The target is a RiboL-PSP-HEPN domain-containing protein from Sphingomonadaceae.

Target sequence: MTRDDVLAATGEAVVAAQQLADHVERLRGSMDRALPTTGDAIVRWRDEERERPHALLRMFDRLYDLTSRKLFRGLLFLSGKTIAGLSAQNQFRRVEALGGIASAERWIELAATRNVLAHDDPTRPVEQAARANLAWREFIDLIAGTRQTISLLRTEGLIS

Starting minibinder sequence: GYDELLRELEAFKRIVDAGAPDEEIIRRAVALLSEISAHKQRDLSRRLFDIVRARLGSDAADIVIFMSDYDNDDD

The predicted pose of the binder on its target:
Amino acid sequence: MTRDDVLAATGEAVVAAQQLADHVERLRGSMDRALPTTGDAIVRWRDEERERPHALLRMFDRLYDLTSRKLFRGLLFLSGKTIAGLSAQNQFRRVEALGGIASAERWIELAATRNVLAHDDPTRPVEQAARANLAWREFIDLIAGTRQTISLLRTEGLIS
Amino acid sequence: GYDELLRELEAFKRIVDAGAPDEEIIRRAVALLSEISAHKQRDLSRRLFDIVRARLGSDAADIVIFMSDYDNDDD
């Protein structure tokens, strides 16, 4: 495993993350009339409508992982920054310092959101609505951070 | 648990000390780090990093982290 292998894998992750961010943005936009929702409203949704929040939650997790585990680590490695021994929070601070994201503190909040969304789905409609609303709101900054990191990787000539 | 992961780490070190090829060392380290991370055993992660850096150089630990599902978050 060499620097060239990390470069190639980072480039593949950029393509995947860009495509996922674009898809999520479209899915999020398709829900602008339905979200934010309430427990009372969500119980009246048709089956098709109820599947969209589940897709949002899966895509949040996937986009967060692609960005935090592949794009950030690729950026740090290819920029000559040590990763081993750093907490996730310190990795985010270094990504911010390189210009990959606007705010490490905001990314720490996105990490906390991902953890909340990863717990078992609640059965109560109020809690179901709250999770959908949270994911829907938080995607804005997740997408923005992902796109900013991609732009930095391209501008620095670290990928194609 | 911890005792099982520690035994796996010690076995890994023996394989490294016996002169295993670099590619095998990295492959085994990625798999072991994923298991250690899944069980939140940060002490064992640091020891793994020390072993791979000592044999393969300063970049080796970062390559292993890049290839793995390693979770750096404190629990």

Every structure and every effect on binding described here is predicted by computation, and none is measured.

What does S68Y do in helix 4 of the binder? It is strongly disfavored by the calculation. S68 only grazes target R73, and with tyrosine there the binder can no longer be placed reliably on the target. The position may lack room for an aromatic ring. The starting design remains the parent, the best design so far, against which the next variant is judged.

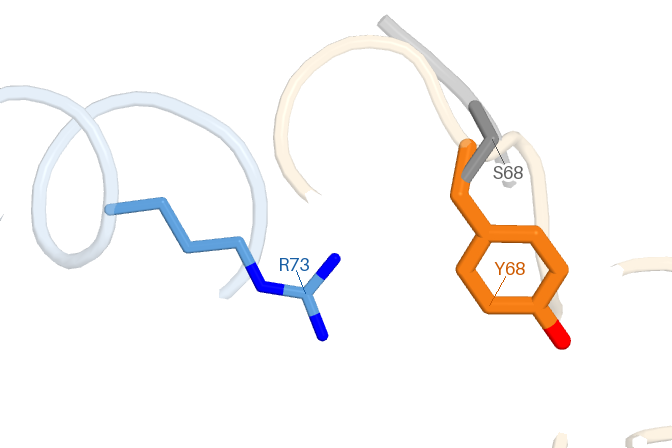
S68Y beside target R73, with the old side chain in gray, the new one in orange and the target in blue. The close-ups each come from a single predicted structure, whose polar contacts are dashed; the text follows the consensus of the predictions, so the two can differ.

How does D3E, in helix 1, compare with the parent? Predicted affinity is essentially unchanged. Neither acid makes a lasting contact with the target, so an extra methylene group presumably matters little. Binder D75 picks up a contact with target S87, to no evident benefit, and the substitution is not kept.

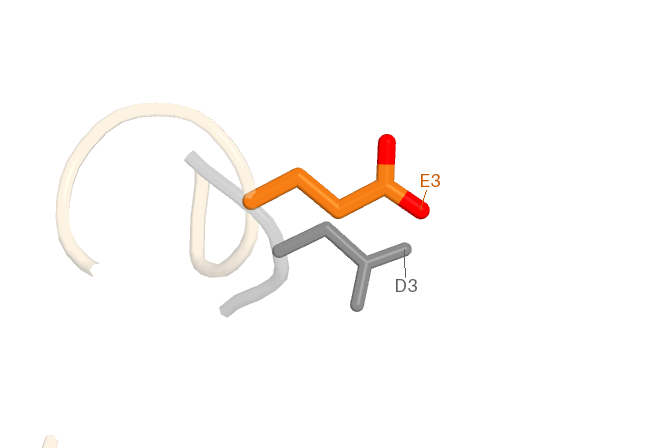
D3E, with no target residue near enough to be drawn.

What follows from D62V in helix 4? The predicted effect is strongly negative. D62 rests against target F77, T82 and I83 and hydrogen-bonds to the backbone of I83 and A84. Valine's side chain cannot accept hydrogen bonds, and the variant has no dependable binding mode. The aspartate probably helps anchor the binder to this target loop, and it stays.

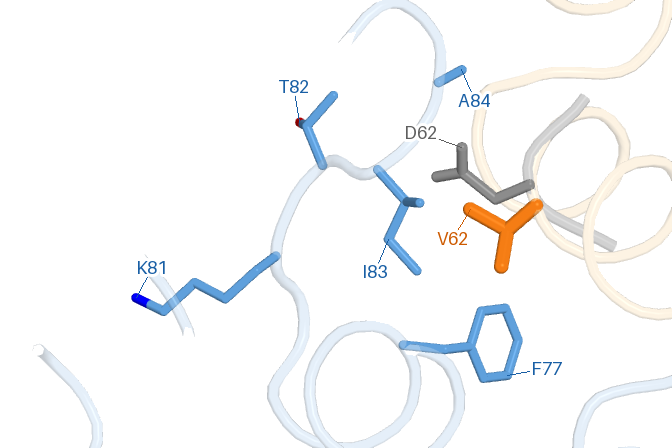
D62V with target F77 and the loop from K81 to A84.

How does D69W fare in the loop after helix 4? It is expected to reduce affinity. In the parent, D69 hydrogen-bonds through its backbone to target R69, whereas the variant's position on the target is uncertain. Tryptophan could in principle make the same backbone bond, so the cause may be its bulk, or the loss of a negative charge near target R69 and K70. The parent is retained.

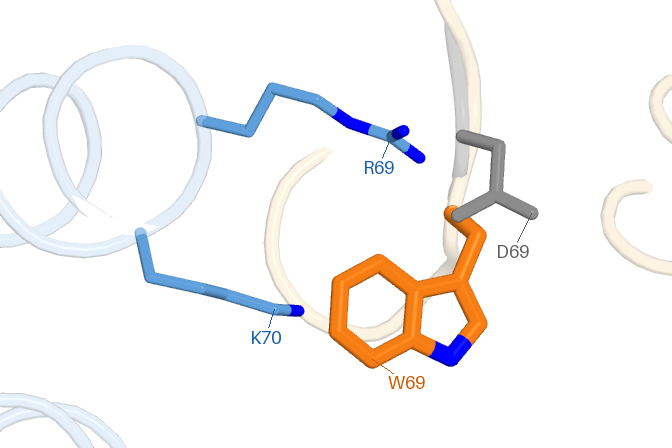
D69W near target R69 and K70.

What is the effect of F66R in helix 4? The calculation disfavors it heavily. F66 lies among target V6, A9, K70, R73 and G74, and its backbone hydrogen-bonds to K70. With arginine, no trustworthy complex emerges. Small nonpolar residues and the aliphatic stems of basic ones make good surroundings for a phenyl ring, and likely poor ones for another positive charge. F66 stays.

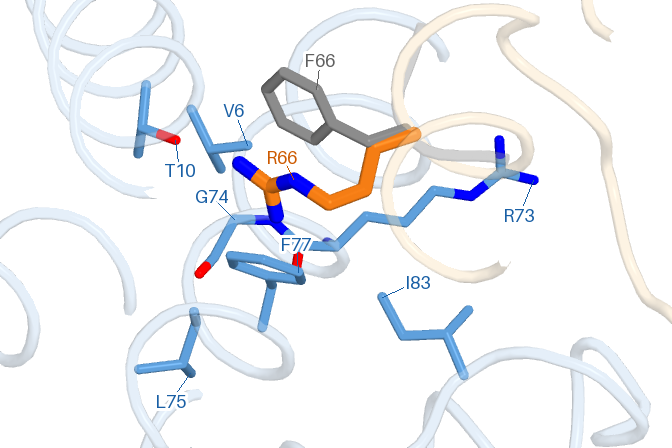
F66R overlaid on the parent's pose, with target residues including V6, R73, G74 and F77.

What happens with D59E, also in helix 4? The predicted effect is positive. Both acids touch target F77, so the contact at this position does not explain the gain. Elsewhere, binder M67 gains contacts with target D5 and V6, and binder D71 with target R69, while binder I65 loses its backbone hydrogen bond to target R73. The longer side chain may let the helix settle a little differently. This variant becomes the parent.

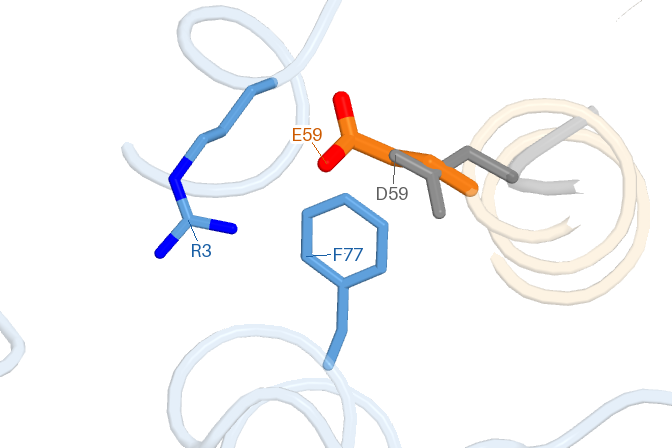
D59E with target R3 and F77.

Does N72D, in the binder's C-terminal loop, make a difference? Its predicted effect is neutral. N72 hydrogen-bonds to the backbone of target L86 and touches A88. Aspartate instead forms a salt bridge with target R73 and a hydrogen bond to Q91. One set of polar contacts appears to be worth about as much as the other, and the parent keeps N72.

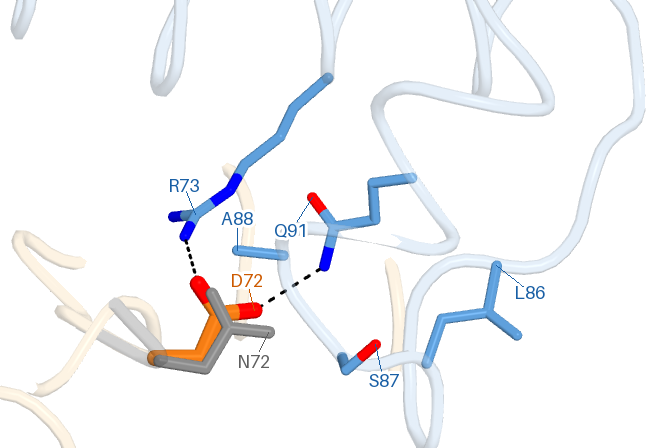
N72D among target R73, L86, S87, A88 and Q91.

How does F66R behave now that the parent carries E59? It is again expected to reduce affinity sharply. The parent's ring contacts target V6, A9, R73 and G74, with a backbone hydrogen bond to K70, while the arginine variant cannot be positioned with any certainty. E59 evidently does not make up for losing the ring, and the parent stands.

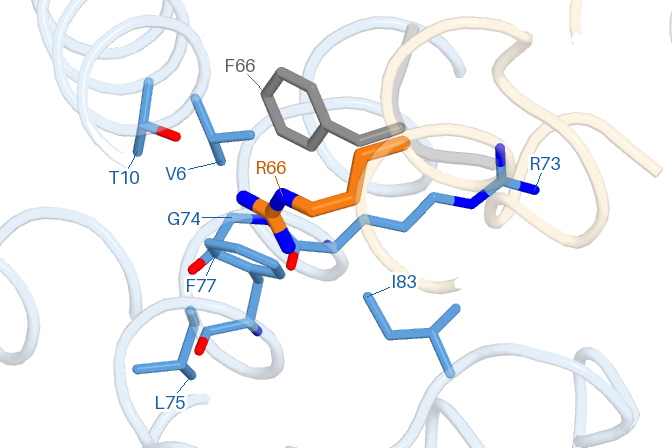
F66R superimposed on the pose of the E59 parent, with target residues including V6, T10, R73 and G74.

What comes of combining R46L in helix 3 with D71N in the C-terminal loop? The pair is favored by the calculation. R46 has no persistent target contact, and leucine just brushes target G85. At binder position 71, a salt bridge to target R69 becomes a hydrogen bond, and the side chain still lies against that arginine. Removing a positive charge near a basic target surface could help, but this variant alone cannot divide the credit. Both substitutions pass into the new parent.

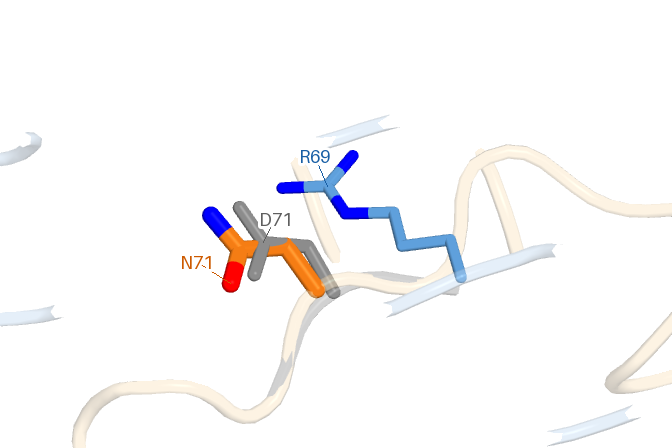
D71N beside target R69.

What does I65E do in helix 4? It is expected to enhance affinity. Glutamate preserves isoleucine's contacts with target R73, I83 and A84, and adds a salt bridge to R73 and hydrogen bonds to Q91 and the backbone of G85. In helix 3, binder L46 and F49 now sit against target G85, and binder R53 hydrogen-bonds to the backbone of target A84. The likely advantage is that glutamate's stem still fills the space while its carboxylate satisfies polar groups that isoleucine cannot. E65 is carried forward.

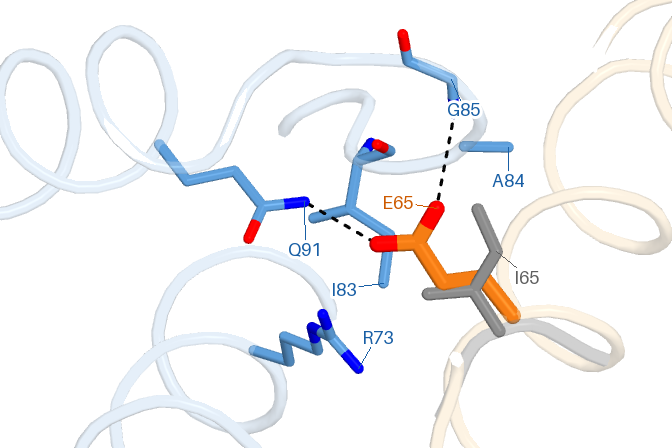
I65E with target R73, I83, A84, G85 and Q91.

How does V30G in helix 2 compare with this parent? The predicted effect is negative. V30 touches target M1, and glycine makes no lasting contact. Binder E65 also loses its contact with target I83, and binder D69 its salt bridge to target R69. Glycine removes nonpolar surface and tends to loosen helices, either of which could contribute. Valine is retained.

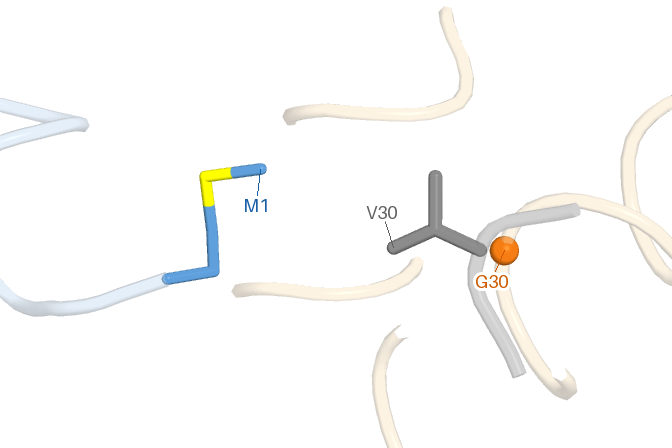
V30G next to target M1.

What results when L46F in helix 3 accompanies M67Y in helix 4? The calculation strongly disfavors the combination. F46 meets target G85 as leucine does. Y67 keeps methionine's contact with target M1 and also reaches D5, hydrogen-bonding to its backbone. New hydrogen bonds also link binder E23 to target M1 and binder E65 to target R73. However, binder I63 loses target V6, and binder D69 loses its packing against target R69 and its salt bridge to K70. The larger rings may shift the binder away from more useful contacts, though neither can be blamed individually. Both are dropped.

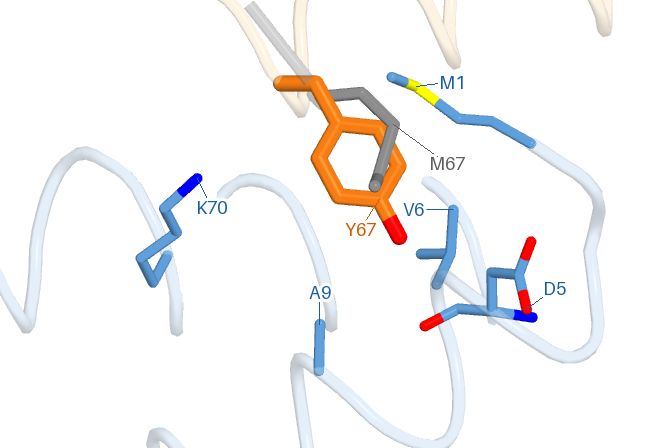
M67Y with target M1, D5, V6, A9 and K70.

What about N72I in the C-terminal loop? It is expected to reduce affinity. In this parent, N72 hydrogen-bonds to target R73, Q91 and the backbone of L86, and touches A88. Isoleucine keeps only the A88 contact, and binder D69 no longer rests against target R69. Since aspartate is tolerated in an earlier parent, the position seems to need hydrogen bonding more than a particular charge. N72 remains.

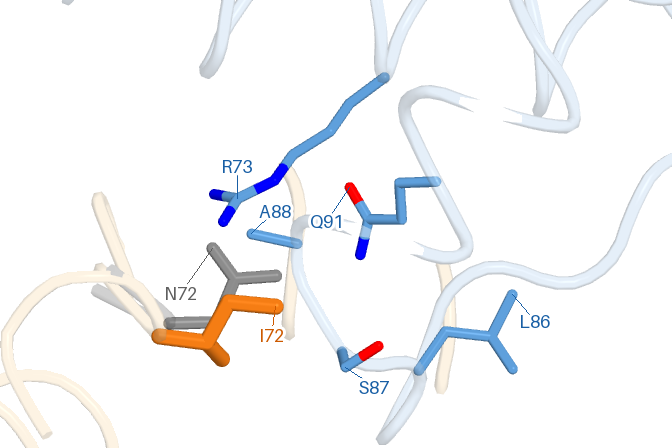
N72I among target R73, L86, S87, A88 and Q91.

How does I63R fare in helix 4? Its predicted effect is large and negative. I63 nestles against target M1, T2, V6 and F77, whereas arginine reaches only M1 and T2. Also lost are binder V30's contact with target M1, binder E59's salt bridge to target R3, and binder D69's packing against target R69. A long, charged side chain is probably a poor fit for this largely nonpolar patch, and the parent is unchanged.

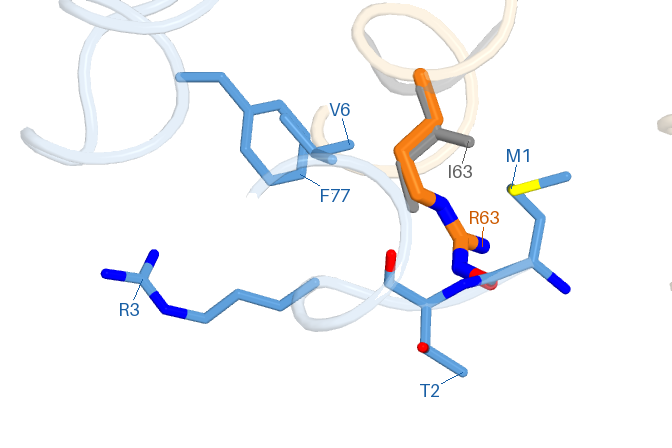
I63R with target M1, T2, R3, V6 and F77.

What does D62V do in the current parent? It is disfavored by the calculation, though less severely than in the starting design. This time the modelled complex holds, with valine against target F77, T82, I83 and A84, but the hydrogen bonds to the backbone of I83 and A84 are gone. Binder E59 loses its salt bridge to target R3, and binder E65 loses both its packing and its salt bridge with target R73. Nonpolar contact apparently cannot replace the aspartate's hydrogen bonds, and D62 is kept.

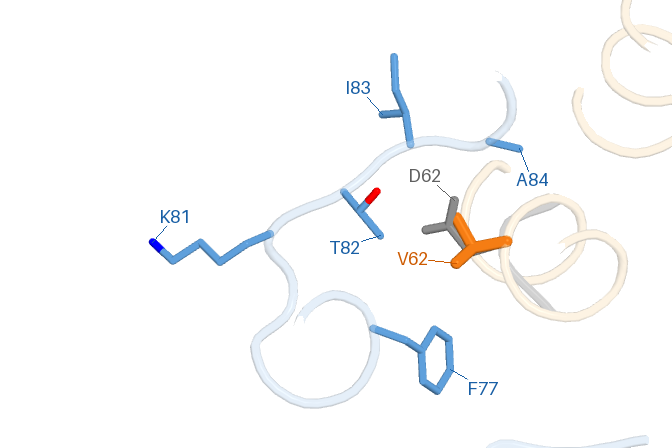
D62V in the current parent, with target F77, K81, T82, I83 and A84.

What happens when N71D restores the original loop residue? Expected affinity stays about the same. Both side chains lie against target R69, and aspartate adds a salt bridge that brings no clear benefit, perhaps because it is exposed to solvent. This suggests that R46L supplies the gain in the earlier pair, although the parent has since acquired E65. N71 stays in place.

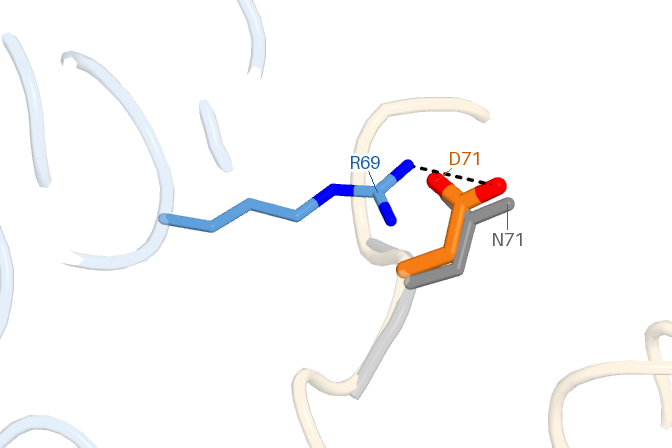
N71D beside target R69.

The best design overall carries R46L, D59E, I65E and D71N. The calculation favors it strongly over the starting design and models its interface with confidence.

Its sequence is: GYDELLRELEAFKRIVDAGAPDEEIIRRAVALLSEISAHKQRDLSLRLFDIVRARLGSEAADIVEFMSDYNNDDD

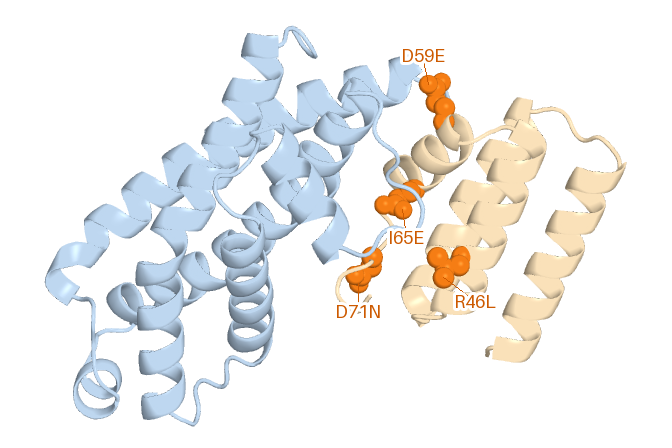
The whole final complex, with the target in pale blue, the binder in pale orange and the side chains that differ from the start as orange spheres.

Against this target, the predictions favor a binder whose helix 4 carries the interface with both nonpolar and acidic side chains. Binder I63 and F66 supply a branched aliphatic group and an aromatic ring for the patch around target V6, A9, G74 and F77, while binder I26, V30 and M67 gather around target M1. Binder D62 and E65 offer carboxylates to the target backbone from I83 to G85, and E65 also engages target R73 and Q91. Glutamate is preferred to aspartate at binder position 59, where it pairs with target R3 in the final model.

Helix 3 supports this core with L46, F49 and R53 against target A84 and G85. The binder's polar, acidic tail complements target R69, K70, R73 and R114. There the predictions favor aspartate over tryptophan at binder position 69, and accept either asparagine or aspartate at 71 and 72.

The binder substitutions they disfavor are arginine at 63 or 66, nonpolar replacements for the hydrogen-bonding residues at 62 and 72, bulky rings at 68 or 69, glycine at 30, and L46F together with M67Y.